# Reshaping a minibinder for a LOB domain-containing protein

Our target was a LOB domain-containing protein from rosids, or possibly one domain of it: MSGNCSPCASCKLLRRRCSQNCLFAPYFPANDLHKFAMVHKVFGCKNLTKMLKDVPVEKREDVVKSLVYEANARVRNPVYGCVGIISNLEIQVSELQTQLAVAQTEILTMKMQQAFTFNNGDISP

We began with this minibinder of 94 residues: MSDEELEKRLEKRIKKAKKIKRKLKKLFELPPKFIKIARFTAKWEFENVKNGDDDFPFPSEKRLSPEAIVDAYFLFESLVARFKSLRESLFEDF

Predicted complex (target, then binder):
């Protein structure tokens, strides 16, 4: 547990003293200023604080990873962020699902034709 | 159509269906982190838009519209439902 002498990336960027109870220190070490700068630019300190405090401590690392990913997505797509990625995945799933259903129907039809041809050739008197 | 020709066409269609199944399985191999990330952000922002919390501002230059947030929430639930439905189909033999 670090003392007040080693500010984390958030406190360094915000120019404030980093206490032992700093909310961001576990997730934004001093050597990765760019990660915090990006997340801070997209969400702001108030929103980040509320988001982290709204979840149990054991889930906060996953939340930070989630916010870093969304911040990156919004930098590349300011209007949609991850919504654009989700929409594209939904479209891909829908298209492939339709193609599979068509292919499966065609296979079933051809197997029925194959069975009909075989049975006609095997008809006993 | 001859029995040999029908057999060749059937094999071609089975190969195509297997290729489609592999593409779908690859989409399921996308990191669960991505789906978890999209669900958390969309749900959290949707609840804040729904409750009208004006004290929770995102910077205006990076704010998703309320419509995009609502779309993300419902698109995510649609995607999850479709993946559940596809799981049985992906493991059936021809």
């Amino acid at each position: 547990m670090s003392g007040n002498c080693s500010p984390c990336a958030s406190c360094k960027l915000l120019r404030r003293r980093c206490s032992q109870n700093c909310l961001f220190a576990p997730y934004f070490p001093a050597n990765d200023l760019h990660k915090f700068a990006m997340v801070h630019k997209v969400f702001g300190c108030k929103n980040l604080t509320k988001m982290l405090k709204d979840v149990p401590v054991e889930k906060r690392e996953d939340v930070v990873k989630s916010l870093v990913y969304e911040a990156n997505a919004r930098v590349r797509n300011p209007v949609y962020g991850c919504v654009g990625i989700i929409s594209n995945l939904e479209i891909q799933v829908s298209e492939l699902q339709t193609q599979l259903a068509v292919a499966q129907t065609e296979i079933l039809t051809m197997k029925m034709q194959q069975a009909f041809t075989f049975n006609n050739g095997d008809i006993s008197p | 159509m001859s029995d040999e020709e029908l057999e060749k066409r059937l094999e071609k269609r089975i190969k195509k269906a297997k290729k489609i199944k592999r593409k779908l399985k690859k989409l399921f191999e996308l990191p669960p982190k991505f789906i978890k990330i999209a669900r958390f952000t969309a749900k959290w922002e949707f609840e804040n838009v729904k409750n009208g919390d004006d004290d929770f501002p995102f910077p205006s230059e990076k704010r998703l519209s309320p419509e995009a947030i609502v779309d993300a929430y419902f698109l995510f639930e649609s995607l999850v439902a479709r993946f559940k439905s596809l799981r049985e189909s992906l493991f059936e033999d021809f």

The site was mostly helical. One part was a long stretch of the target from C82 to Q114, with nonpolar side chains such as I86, L89, V93, L96, L100 and I107 spaced along it. The other included the target's M51, V63, S66, Y69 and R74. The binder's first helix reached across both parts, while its second lay beside the target from Y80 to Q97.

Every structure and outcome here was computed, so each change in binding was a prediction and none was a measurement. Each variant made two replacements in the best binder so far, which we will call the incumbent.

## A to M at position 38, S to M at position 89

With methionine at both positions, the binder might well have bound the target much as before. Its A38 had only grazed the target's I86, whereas M38 reached Y69, C82 and I86. Binder M89 found new contacts with the target's L100 and Q104. The added contact brought no clear predicted gain, and the starting design remained the incumbent.

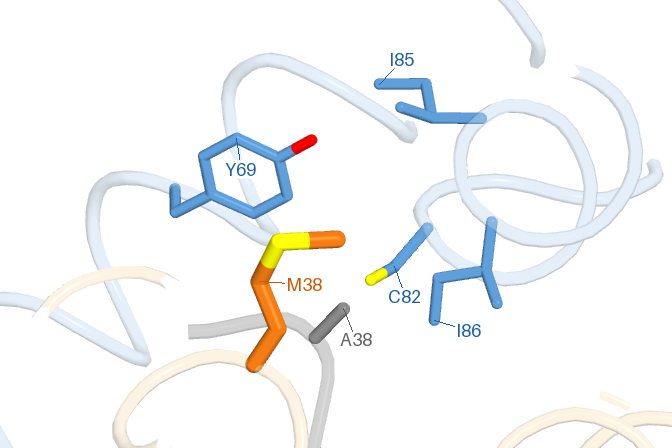
A to M at position 38, with the old side chain in gray, the new one in orange, and target residues Y69, C82, I85 and I86 in blue. These views use one predicted model apiece and draw its polar contacts as dashes; the description keeps to bonds found in a majority of the models.

## L to W at position 10, P to Q at position 59

Given W10 and Q59 in the binder, the model expected diminished binding. Tryptophan met the same target residues as leucine, I107, M110 and K111, and position 59 made no lasting contact either way. Nearby, binder L6 lost target Q113, and binder E7 lost its hydrogen bond to target Q114. Perhaps the bulky ring disturbed that end of the helix, though removing a loop proline could also have mattered.

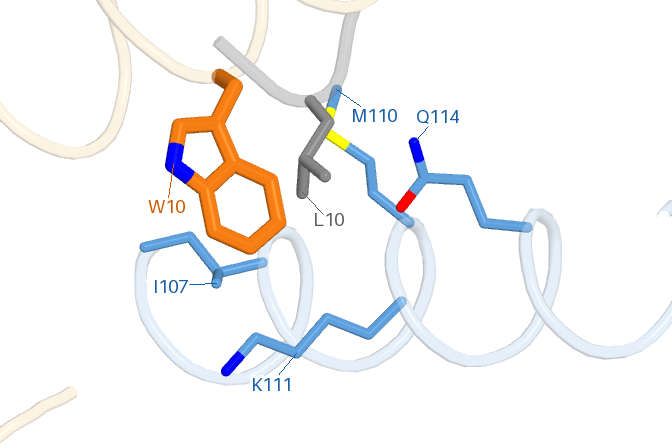
L to W at position 10, beside target I107, M110, K111 and Q114.

## E to Q at position 45, L to F at position 75

Here was the takeaway for binder Q45 and F75: predicted binding deteriorated. Neutral glutamine could not keep the salt bridge that glutamate had made with target R74. At position 75, leucine had rested against the target's I86 and S87, but phenylalanine merely brushed E90. Either loss could have been responsible.

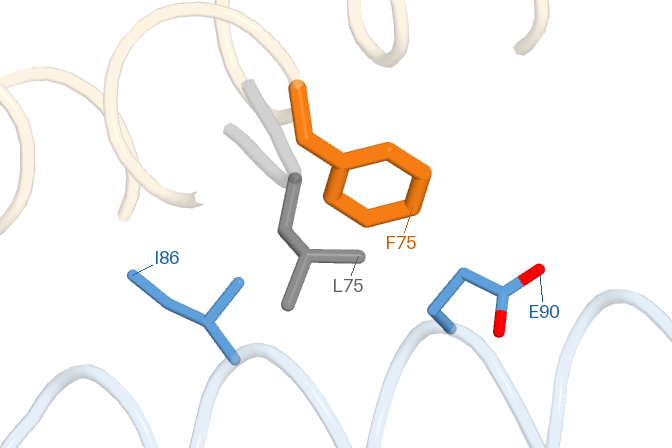
L to F at position 75, near target I86 and E90, with the old binder laid onto the new pose.

## I to E at position 37, F to Y at position 58

The binder bearing E37 and Y58 was predicted to perform about like the incumbent. Position 37 traded packing against the target's S66 and Y69 for a backbone hydrogen bond with S66, while position 58 let go of target F43. A new contact between binder T41 and that same F43 may have helped compensate. Neither replacement was kept.

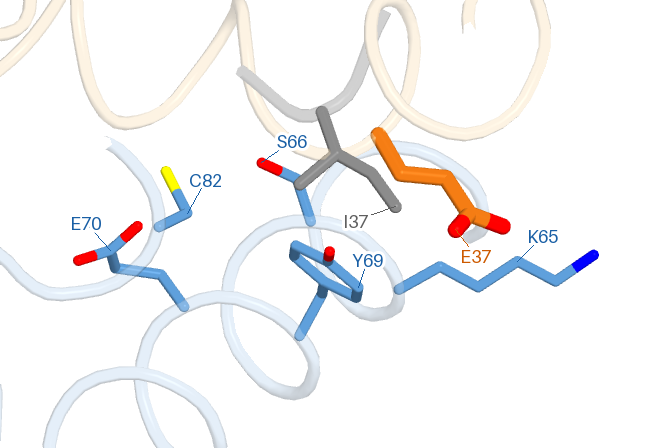
I to E at position 37, among target K65, S66, Y69, E70 and C82.

## I to F at position 20, A to I at position 68

With F20 and I68, the variant's engagement with the target likely faded. Binder I20 had nestled among the target's L96, Q99 and L100, and binder A68 had sat against target Y80. Both replacements added bulk, so crowding was plausible, but the variant could not be placed reliably enough to check.

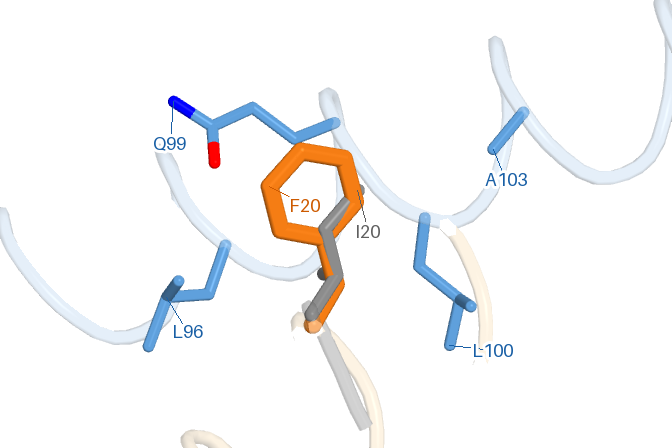
I to F at position 20, beside target L96, Q99, L100 and A103.

## L to I at position 75, S to A at position 89

With I75 and A89, the binder was expected to hold the target about as before. Isoleucine, similar to leucine in size and character, preserved the contacts with target I86 and S87. Alanine only skimmed target Q104, and binder S78 gained a hydrogen bond to target E90. The incumbent stayed.

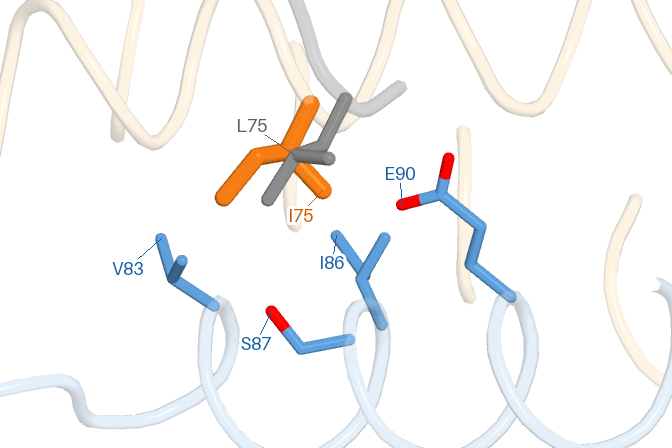
L to I at position 75, beside target V83, I86, S87 and E90.

## N to L at position 48, L to Q at position 86

Given binder L48 and Q86, the model expected essentially unaltered binding, and neither was carried forward. Position 48 had no stable partner before or after. Glutamine loosened the contact that leucine had made with target Q97, but binder L24 picked up Q97 and binder F28 met target V93, possibly offsetting the loss.

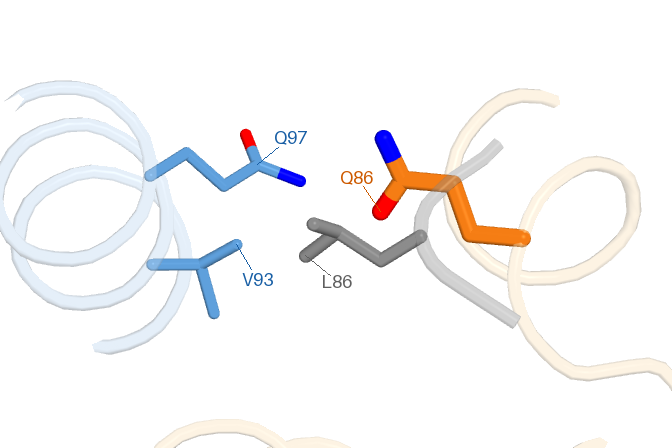
L to Q at position 86, near target V93 and Q97, with the old binder laid onto the new pose.

## I to F at position 14, E to D at position 45

The takeaway for binder F14 and D45 was that predicted binding deteriorated. Phenylalanine kept target I107 and added K111, and aspartate preserved the salt bridge to target R74, so the local contacts did not explain it. Elsewhere, binder F94 lost target I107 and binder E7 lost target Q114, although both losses had been tolerated in other variants.

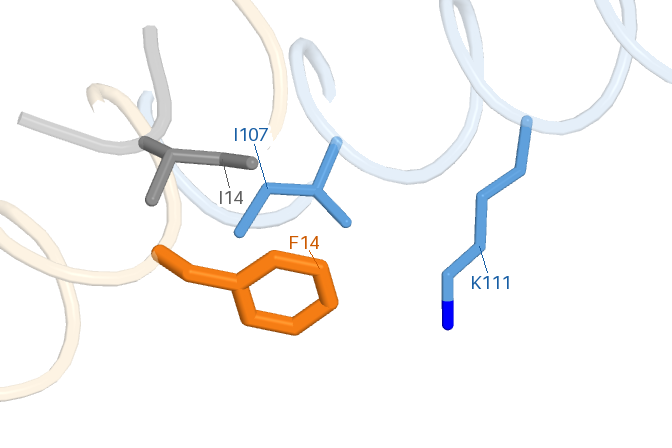
I to F at position 14, beside target I107 and K111.

## L to A at position 24, L to F at position 79

The binder bearing A24 and F79 underperformed the incumbent in the prediction. Alanine still touched target L96, but had less nonpolar surface to offer. Position 79 stayed on target E90 while swapping L89 for I86. Either change may have spoiled the fit along the target's long helical stretch.

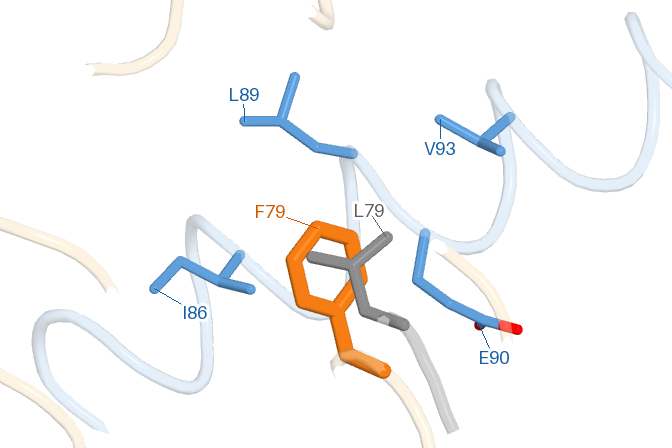
L to F at position 79, among target I86, L89, E90 and V93.

## F to R at position 34, F to P at position 40

With R34 and P40, the variant's modelled grip on the target weakened. Binder F34 had lain against the target's Y69 and I85, and binder F40 against V63. Neither newcomer held a contact. Losing that aromatic packing probably hurt, and proline, which lacks a backbone amide hydrogen, may also have strained the first helix.

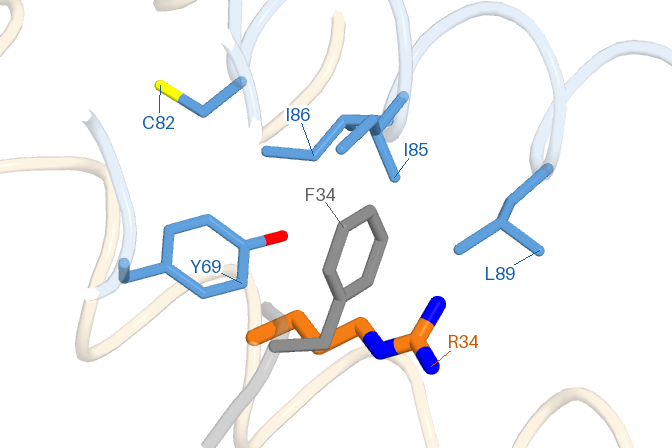
F to R at position 34, near target Y69, C82, I85, I86 and L89.

## K to M at position 21, F to P at position 76

With M21 and P76, the binder was predicted to bind less avidly. Methionine leaned on target L100 just as lysine had. Position 76 lost only a light touch on target I86, but it lay within the second helix, so a backbone disturbed by proline was a reasonable suspect.

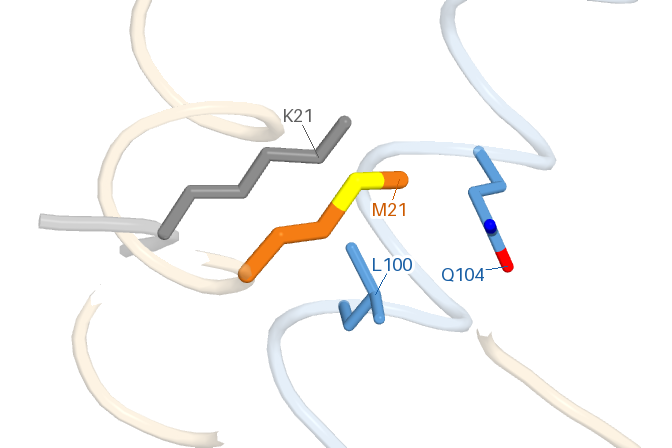
K to M at position 21, beside target L100 and Q104.

## L to I at position 6, F to W at position 34

Given binder I6 and W34, the model expected little change in binding. Isoleucine retained target Q114 but gave up M110 and Q113, and tryptophan retained target Y69 but gave up I85. Binder A38 gained target C82. Some contacts could apparently be spared, but with no gain the incumbent stood.

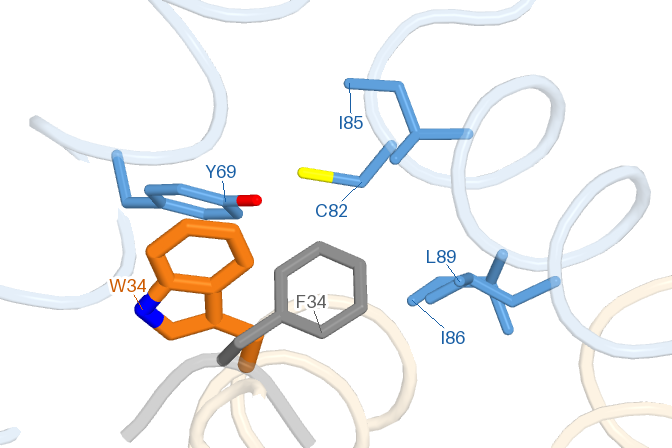
F to W at position 34, near target Y69, C82, I85, I86 and L89.

## I to L at position 37, L to E at position 79

For binder L37 and E79, the takeaway was poorer predicted binding. No trustworthy pose emerged, so we had only the old contacts to go on. Binder I37 had touched the target's S66 and Y69, and binder L79 its L89 and E90. A glutamate facing E90 could have cost nonpolar packing and added repulsion, though its effect was not isolated.

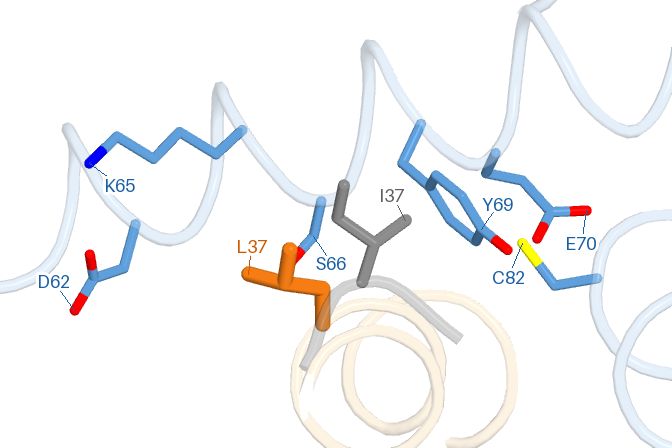
I to L at position 37, among target D62, K65, S66, Y69, E70 and C82.

## I to N at position 20, F to Y at position 34

The binder bearing N20 and Y34 was predicted to fall far below the incumbent, and its placement was uncertain. Asparagine put a polar amide where isoleucine had met the target's L96, Q99 and L100. Tyrosine added a hydroxyl to the ring that had met target Y69 and I85. Burying polar groups without partners is costly, which may have applied at either position.

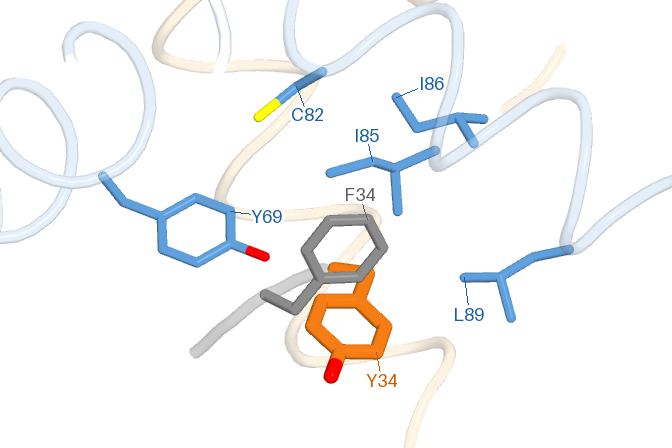
F to Y at position 34, near target Y69, C82, I85, I86 and L89, with the variant laid onto the earlier design's pose.

## L to I at position 24, I to Y at position 37

With I24 and Y37, the variant's predicted engagement with the target intensified. Isoleucine kept target L96 and added Q97. Tyrosine kept the target's S66 and Y69, extended to D62 and K65, and made a backbone hydrogen bond with S66. Binder F34 and A38 also settled against target C82. The broader packing may have helped, though neither replacement could take sole credit. Both were carried forward in the new incumbent.

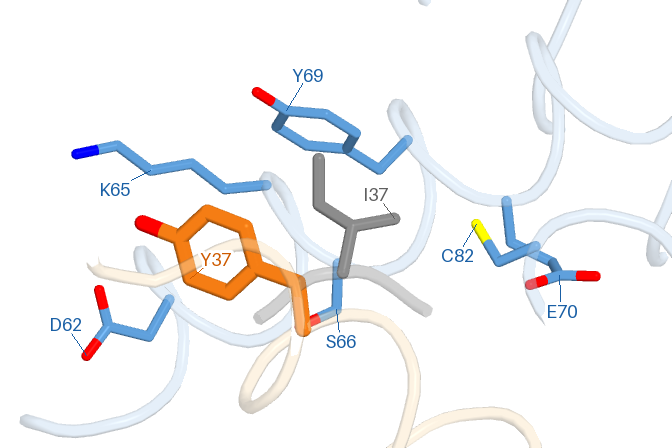
I to Y at position 37, among target D62, K65, S66, Y69, E70 and C82.

## L to E at position 10, K to R at position 23

With E10 and R23, the binder was expected to bind less avidly than the new incumbent. Arginine preserved lysine's contact with target L96. Glutamate, however, kept only target M110, losing I107 and K111. The likelier cause was a charged side chain on a patch better suited to leucine.

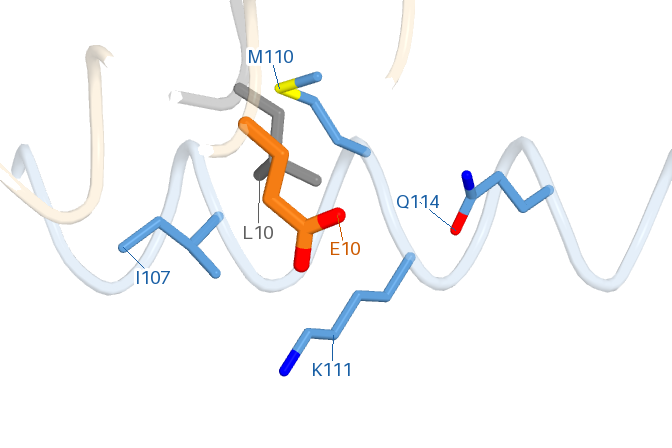
L to E at position 10, beside target I107, M110, K111 and Q114.

## P to L at position 31, Y to V at position 37

Given binder L31 and V37, the model expected greatly improved binding. Proline had scarcely reached target Y69, whereas leucine packed against target L89, as binder F34 now did too. Valine kept the target's S66 and Y69, exchanged D62 and K65 for E70 and C82, and dropped the hydrogen bond. Binder F40 gained target L67.

Removing a proline may have let the first helix settle better, with compact valine suiting the new fit, but their contributions were not separated. This variant became the incumbent, with I24 retained.

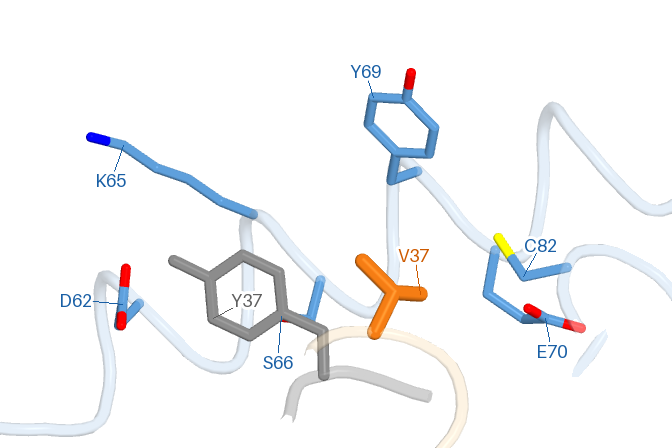
Y to V at position 37, among target D62, K65, S66, Y69, E70 and C82.

## F to V at position 34, V to Y at position 37

Here was the takeaway for binder V34 and Y37: computed binding deteriorated. Phenylalanine had spanned the target's Y69, I85, I86 and L89, while valine reached only I86. Tyrosine regained target K65 but lost E70 and C82. Since tyrosine had appeared in an earlier improvement, suspicion fell more on position 34, though this pairing could not settle it.

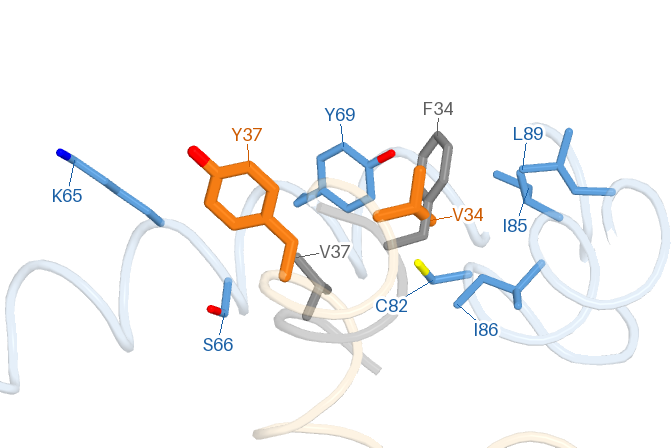
F to V at position 34 and V to Y at position 37, with target K65, S66, Y69, C82, I85, I86 and L89.

## K to E at position 33, W to L at position 44

The binder bearing E33 and L44 underperformed the incumbent by a wide margin in the prediction. Tryptophan had covered the target's N47, K50 and M51 and hydrogen-bonded to D54. Leucine, smaller and without a side-chain donor, kept only M51. Glutamate lost lysine's contact with target Y69, and the binder's pose shifted. Tryptophan may have been an anchor, though the charge reversal could have shared the blame.

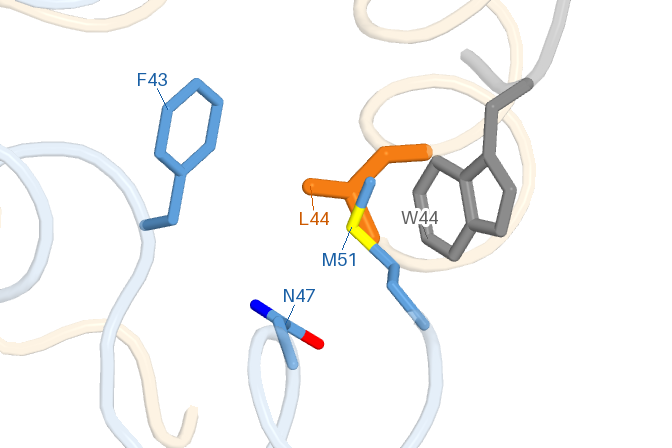
W to L at position 44, near target F43, N47 and M51, with the old binder laid onto the new pose.

## The final design and what the target wanted

The best design carried L to I at position 24, P to L at position 31 and I to V at position 37. It was predicted to bind far better than the start, with a confidently modelled interface.

Its sequence was: MSDEELEKRLEKRIKKAKKIKRKIKKLFELLPKFIKVARFTAKWEFENVKNGDDDFPFPSEKRLSPEAIVDAYFLFESLVARFKSLRESLFEDF

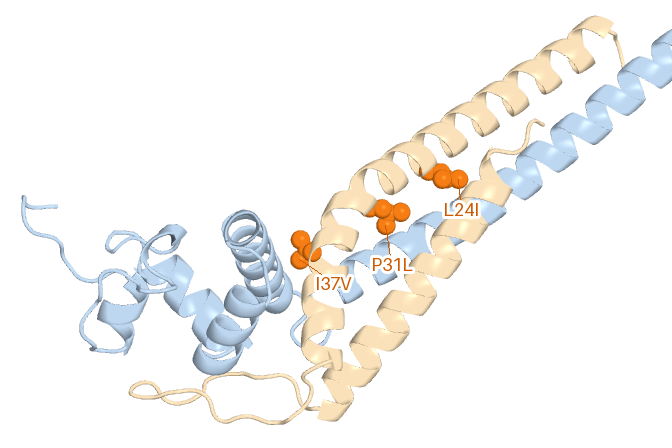
The whole final complex, with the target in pale blue, the binder in pale orange, and side chains that differ from the start as orange spheres.

The predictions favored a nonpolar stripe along the binder's first helix. That meant medium-sized aliphatic side chains at positions 10 and 14 against target I107, at 20 and 24 around target L96, and at 31 against target L89. Farther along, they favored phenylalanine at 34 across the target's Y69, I85, I86 and L89, and valine at 37, at least when paired with leucine at 31. Binder F40 and W44 supplied aromatic surfaces around target M51.

On the second helix, the favored designs had leucine at 79 and at 75, where isoleucine was also tolerated. Salt bridges accompanied this packing, pairing the binder's R13, K36, E45 and R82 with the target's E106, D62, R74 and E90, respectively.

The predictions went against variants that put proline into a helix, charged or polar side chains at binder positions 10, 20, 34 or 79, or bulky rings at 10, 14, 20, 75 or 79. They also went against those that shrank binder F34 or W44 or replaced E45. Because replacements came in pairs, each of these lessons remained an inference. Overall, the predictions favored intact helices and side chains sized to their patch of the target, and extra contacts alone were not enough.